Target, menaquinone-dependent protoporphyrinogen (possibly a single domain of it): MAKVLVAHASKYGSTGEVAEAIATRLRERGLDAVAQPVDSVTDLQGYSAVVLGVALYFFMWHGSAHTFLKRHRRALEQMPVAVYGMGPIEDAPEHYTGAREHLDKGLAKHEWLAPVSVAVFGGRLTPERLRFPDNNAAIRRMGQIDLRDWDAIARWTDDLAEKLGS

Starting minibinder, 71 residues: SEFTQDDLEEMAAVVSEYLNAGKFRDALRHVKTQAEKKTSDIDIAKLSELVDGDASDEEMDRYLQYFMALN

The two are predicted to dock like this:
Amino acid sequence: MAKVLVAHASKYGSTGEVAEAIATRLRERGLDAVAQPVDSVTDLQGYSAVVLGVALYFFMWHGSAHTFLKRHRRALEQMPVAVYGMGPIEDAPEHYTGAREHLDKGLAKHEWLAPVSVAVFGGRLTPERLRFPDNNAAIRRMGQIDLRDWDAIARWTDDLAEKLGS
Amino acid sequence: SEFTQDDLEEMAAVVSEYLNAGKFRDALRHVKTQAEKKTSDIDIAKLSELVDGDASDEEMDRYLQYFMALN
Repeated sequence: MAKVLVAHASKYGSTGEVAEAIATRLRERGLDAVAQPVDSVTDLQGYSAVVLGVALYFFMWHGSAHTFLKRHRRALEQMPVAVYGMGPIEDAPEHYTGAREHLDKGLAKHEWLAPVSVAVFGGRLTPERLRFPDNNAAIRRMGQIDLRDWDAIARWTDDLAEKLGS
Repeated sequence: SEFTQDDLEEMAAVVSEYLNAGKFRDALRHVKTQAEKKTSDIDIAKLSELVDGDASDEEMDRYLQYFMALN
């Protein structure tokens, strides 16, 4: 049975919620899938594919995603890898285009990696979860925002199951 | 040198203090100054345009919100 790791790197957990949904959907498609934070992954023994979820902060990848790719390079070169980014908290096309550009710039730092699929999904802002220094008045005025398109995430995941199950 | 996670959080702390005080231009100026010291994807030319030009507080606030997406 192909075993898929859905690894996630984020500060506040929205990326991990998407990772859990992806893993659940992959299991519904007959794959053995688990979601874990990148920091909890010691090696990739037993996995045949990886999906990496990355949150952006100041236009940059959460640094633990870069560490994960560097640490596990040799294993990752031998398996299919898919990547998704979490970004926009405003539903404007230019914010999605910008998030994709910044995700791609982070990917380019890992010249050996050729992902089988790359996607960007709308983000989630939960002001009550924010910690110093992100809990400022301007952010609190924005309130709760959730742009995650669960149908798009599910469709992307179904396409992945075909690529990873083959 | 690149931003570490600690560097980003230190920058965010100063930005948040300025934002709590309604000082959007000072917040962006701080980001620009920190980005000039590092190798990063931050668009220093855009920050210079906002900080040195006629941008309104609303324009600067929206730009700060755009790149502080918190997931």

The site was built largely from target loops. One displayed the hydrophobic run Y57, F58, F59 and M60, while another led from F132 and P133 into a helix bearing A138, I139 and R141. The binder met this surface with helices 1 and 4, the loop around position 41 and both ends of its chain. All structures and binding effects here were computed from models, and none was measured. Each substitution was compared with the baseline, the best design up to that point.

## Step 1: Q5L

Q5L was predicted to be affinity-neutral and was not kept. In helix 1, glutamine had only grazed target Y57, H62 and G63. Leucine settled against Y57, but the salt bridge from binder D61 to target R141 disappeared, perhaps offsetting the gain.

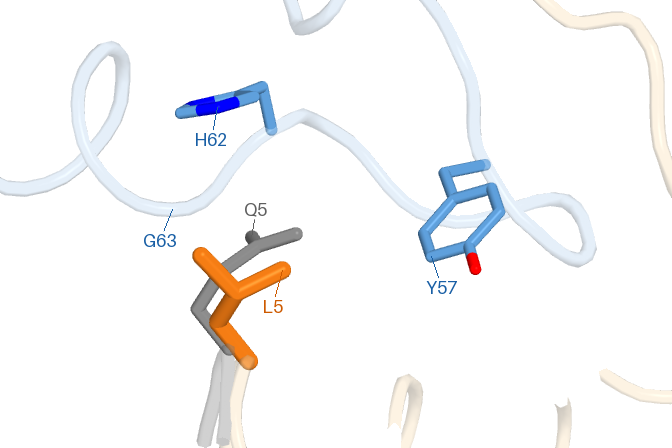
Q5L beside target Y57, H62 and G63, with the old side chain gray, the new one orange and target residues blue. In every panel, a dashed line is a polar contact in that particular model; the discussion ignores those that don't recur across predictions.

## Step 2: D61E

The D61E mutant was expected to bind far more tightly and became the baseline. Like aspartate, glutamate formed a salt bridge from helix 4 to target R141, but it also rested against target A138, whose backbone gained a hydrogen bond from binder Q65. The extra methylene probably let the charges pair while the helix sat more snugly, although binder S16 lost hold of target N136.

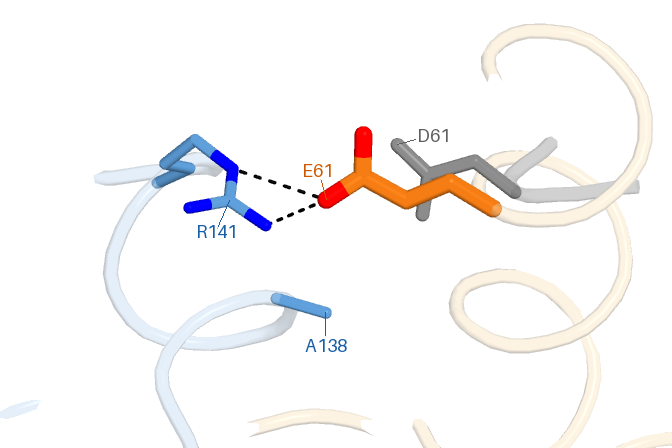
D61E with target A138 and R141.

## Step 3: E9Q

Introducing E9Q left the modelled grip about the same, so E9 stayed. This helix 1 glutamate had formed a salt bridge with target K11, whereas glutamine only brushed K11, F132 and P133. The pair apparently contributed little, as is common when water competes for the charges.

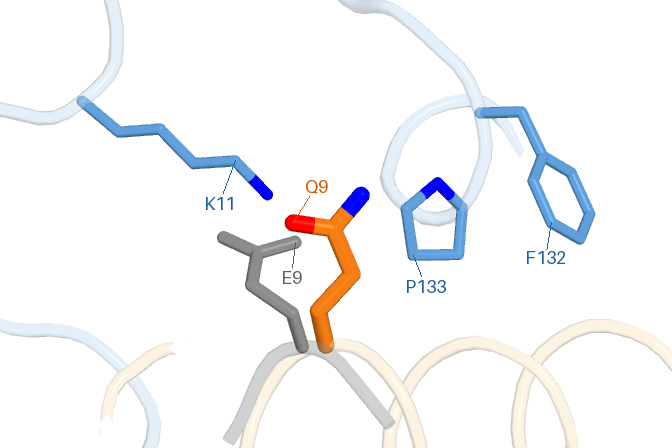
E9Q with target K11, F132 and P133.

## Step 4: F67M

With F67M, predicted affinity increased, and the substitution was carried forward. Both residues lay against target F58 and F59 from helix 4 and made a main-chain hydrogen bond with F58. Flexible methionine may have fitted those rings better, though the contacts alone did not explain the gain: binder A12 and A13 actually lost some packing.

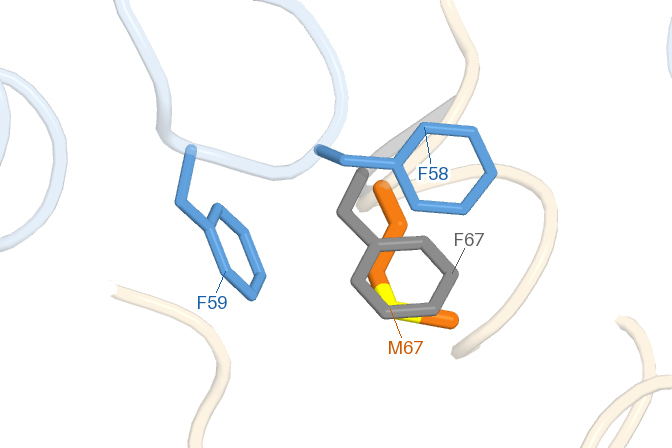
F67M with target F58 and F59.

## Step 5: V51I

V51I was computed to be neutral for affinity and was set aside. Neither side chain at this helix 3 position made lasting contact with the target, so the added carbon presumably had little to act on.

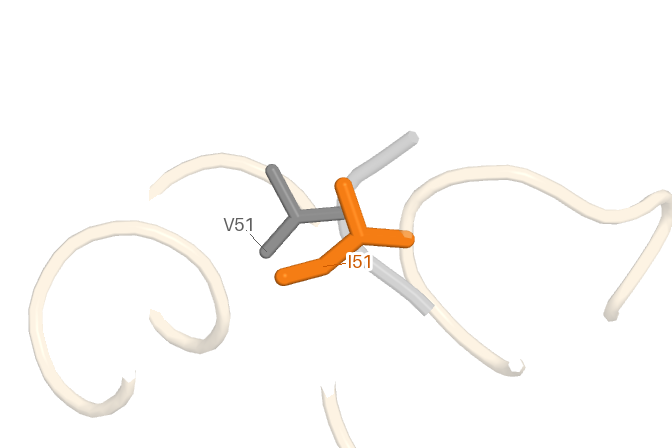
V51I, with no target residue near enough to be drawn.

## Step 6: M67I

The M67I mutant was predicted to bind less tightly, so methionine remained. Isoleucine preserved the contacts with target F58 and F59, including the main-chain hydrogen bond, and binder A12 and A13 regained their packing. The cost may have lain in shape, since isoleucine branches next to the backbone and adapts less readily within a helix.

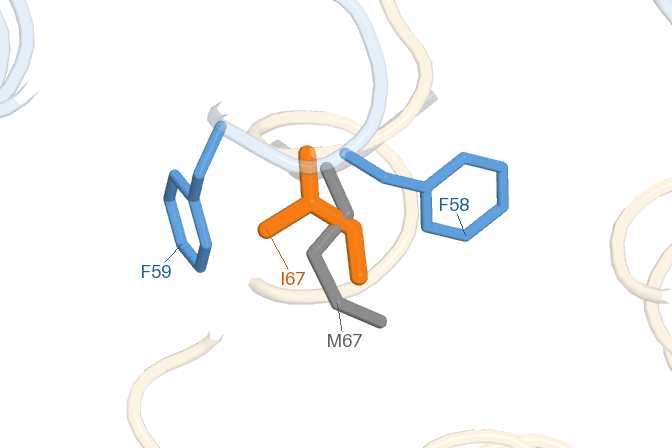
M67I with target F58 and F59.

## Step 7: N20F

Placing N20F on the baseline loosened its modelled grip, and the change was dropped. From helix 1, asparagine had touched target N136 and hydrogen-bonded to the backbone of A137. Phenylalanine still touched N136 but could not make that bond, and binder S16 lost its own bond to N136. Added hydrophobic contact nearby apparently did not compensate.

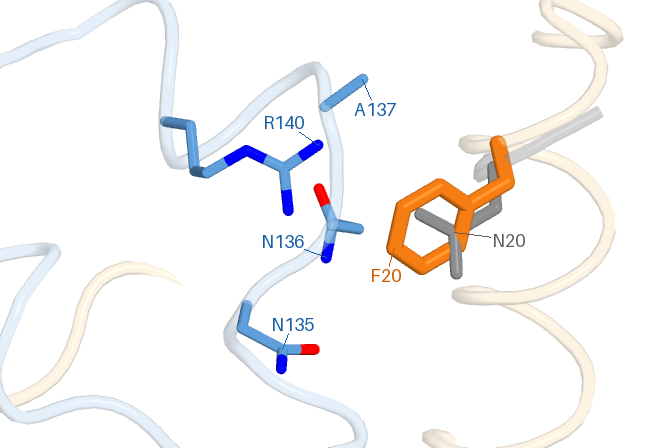
N20F with target N135, N136, A137 and R140.

## Step 8: A13M

With A13M, expected affinity stayed put, as did the baseline. Alanine in helix 1 had touched target P133, and methionine reached F132 as well. The extra contact may have only repaid the cost of ordering a longer side chain.

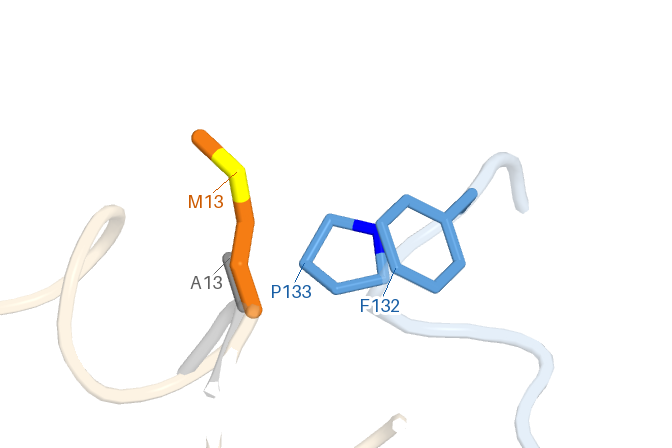
A13M with target F132 and P133.

## Step 9: L19Y

L19Y was predicted to be affinity-reducing and was discarded. Leucine in helix 1 had nestled against target N136 and A138, while tyrosine met A138 and I139. Binder N20 lost its hydrogen bond to target A137, and binder E61 its contact with A138, suggesting that the larger ring unsettled its neighbours.

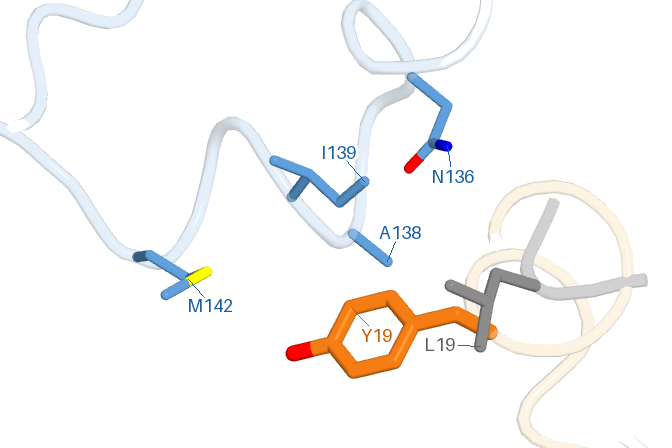
L19Y with target N136, A138, I139 and M142.

## Step 10: D41N

The D41N mutant was expected to bind more tightly and became the baseline. In this binder loop, aspartate had leaned on target M60 and K105. Asparagine kept those contacts, touched target F59 and hydrogen-bonded to the backbones of F59 and H102. Its amide can donate hydrogen bonds, which a charged carboxylate cannot, and that probably explained the gain.

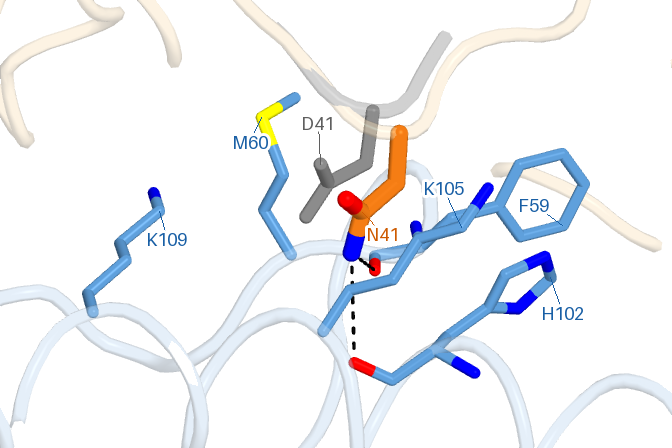
D41N with target F59, M60, H102 and K105.

## Step 11: F3V

Adding F3V left the computed grip essentially unchanged, and F3 was retained. Near the binder's N-terminus, phenylalanine had covered target M60, which valine scarcely reached. Binder L8 gained contact with M60 while binder I42 lost it, so the burden of covering M60 seemed to be shared.

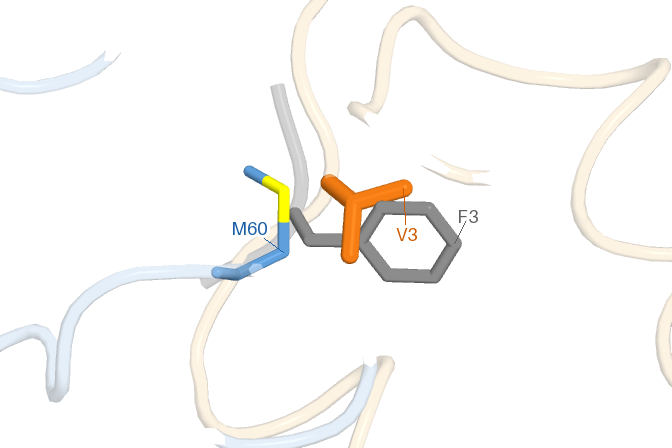
F3V with target M60.

## Step 12: L70P

With L70P, predicted affinity rose, and proline joined the baseline. In the binder's tail, leucine had contacted target Y12, Y57, L130 and D134. Proline gave up Y57 but added L125 and I139, and its ring may have held the tail in a suitable shape. A salt bridge also appeared between binder R62 and target E90.

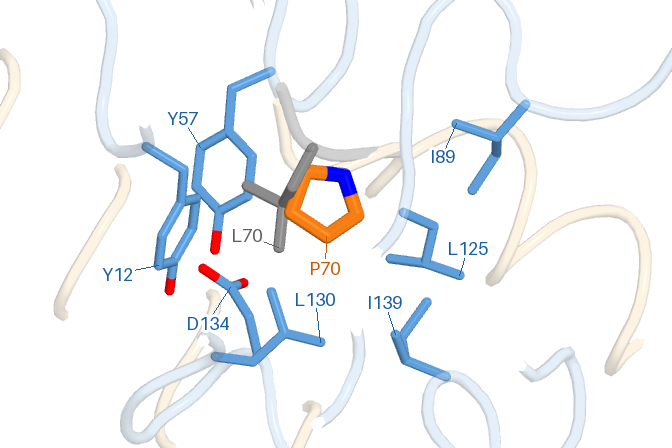
L70P with target Y12, Y57, L125, L130, D134 and I139.

## Step 13: Y66S

Y66S was computed to be strongly affinity-reducing and was rejected. Tyrosine in helix 4 had lain against target F59 and H95, whereas serine hardly reached F59. Removing the ring probably left a gap in the interface, and binder R62 also lost its bridge to target E90.

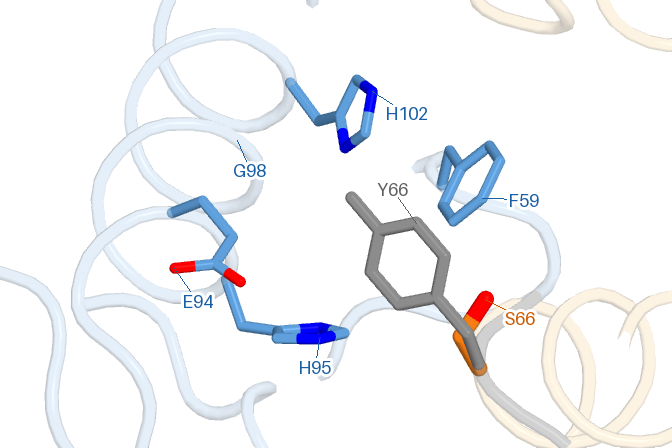
Y66S with target F59, E94, H95, G98 and H102.

## Step 14: E17L

The E17L mutant was predicted to bind far less tightly, so E17 stayed. This helix 1 glutamate had no persistent target partner, while leucine reached target L125, P127 and I145. However, binder L8, M68 and P70 lost contact with target Y57, I139 and L130, respectively. The new hydrophobic patch may have drawn the binder out of a better position.

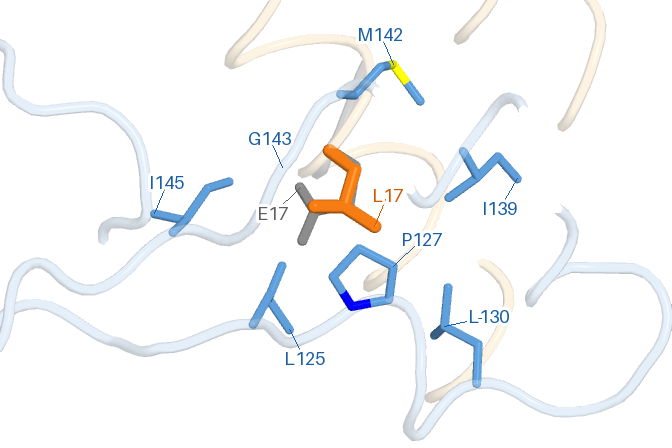
E17L, with the old binder laid onto the new pose, near target L125, P127, L130, I139 and I145.

## Step 15: E2R

Introducing E2R weakened the modelled grip, and it was not adopted. Glutamate near the binder's N-terminus had formed a salt bridge with target K109. Arginine still touched that lysine but brought like charges together, probably replacing attraction with repulsion.

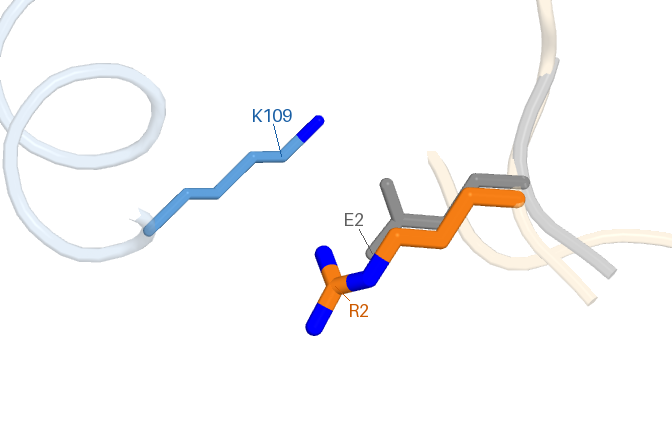
E2R with target K109.

## Step 16: R62K

With R62K, expected affinity held steady, and arginine was kept. Either residue bridged from helix 4 to target E90, suggesting that both forms of positive charge served.

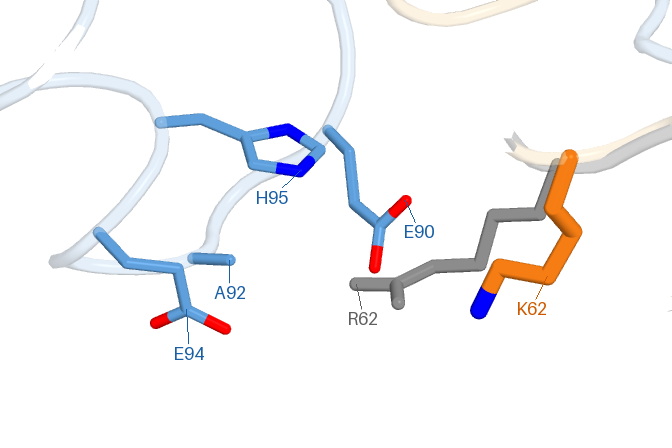
R62K with target E90, A92, E94 and H95.

## Step 17: A69Q

A69Q was predicted to be affinity-neutral, leaving the baseline unchanged. Both residues touched target I89 from the binder's tail, and the longer glutamine found no new partner.

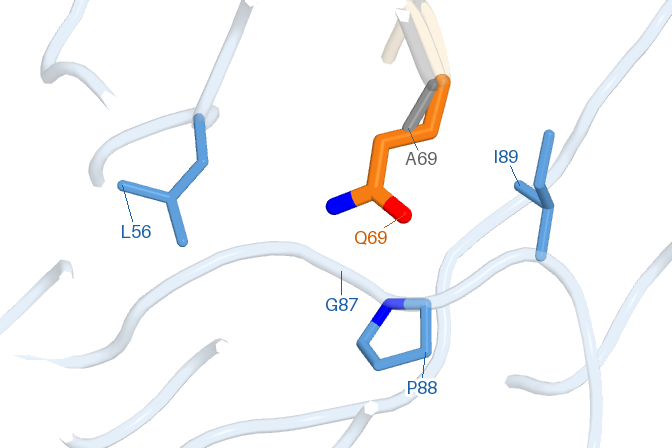
A69Q with target L56, G87, P88 and I89.

## The best design and what the target favored

The best design carried D41N, D61E, F67M and L70P. It was predicted to bind far better than the start, with a confidently modelled interface.

Its sequence: SEFTQDDLEEMAAVVSEYLNAGKFRDALRHVKTQAEKKTSNIDIAKLSELVDGDASDEEMERYLQYMMAPN

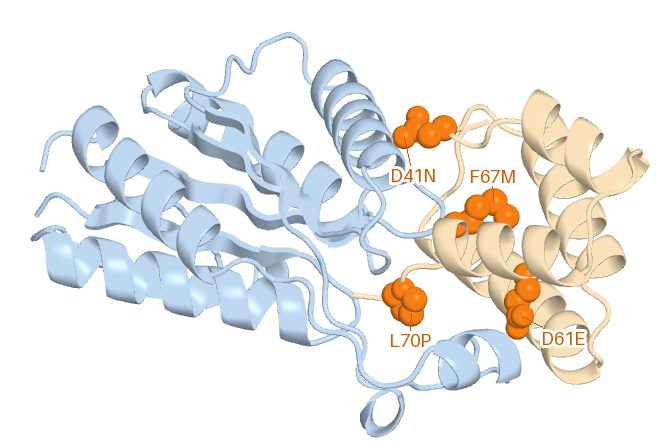
The whole final complex, with the target pale blue, the binder pale orange and side chains that differ from the start as orange spheres.

The predictions favored a binder that covered target F58 and F59 with well-fitted side chains, notably an aromatic ring at binder position 66 and a flexible, unbranched methionine at 67. Around these, they favored glutamate at 61 to reach target A138 and R141, an amide at 41 to bond with the target backbone, and proline at 70 against target Y12, L125 and L130. In binder helix 1, leucine at 19 and a hydrogen-bonding asparagine at 20 suited the target stretch from N136 to A138.

Binder positions 3, 5, 9, 13, 51, 62 and 69 each tolerated the alternative tried. The predictions argued against isoleucine at 67, aromatic bulk at 19 or 20, and a positive charge at 2 facing target K109, and most strongly against shrinking Y66 to serine or placing a hydrophobic leucine at 17.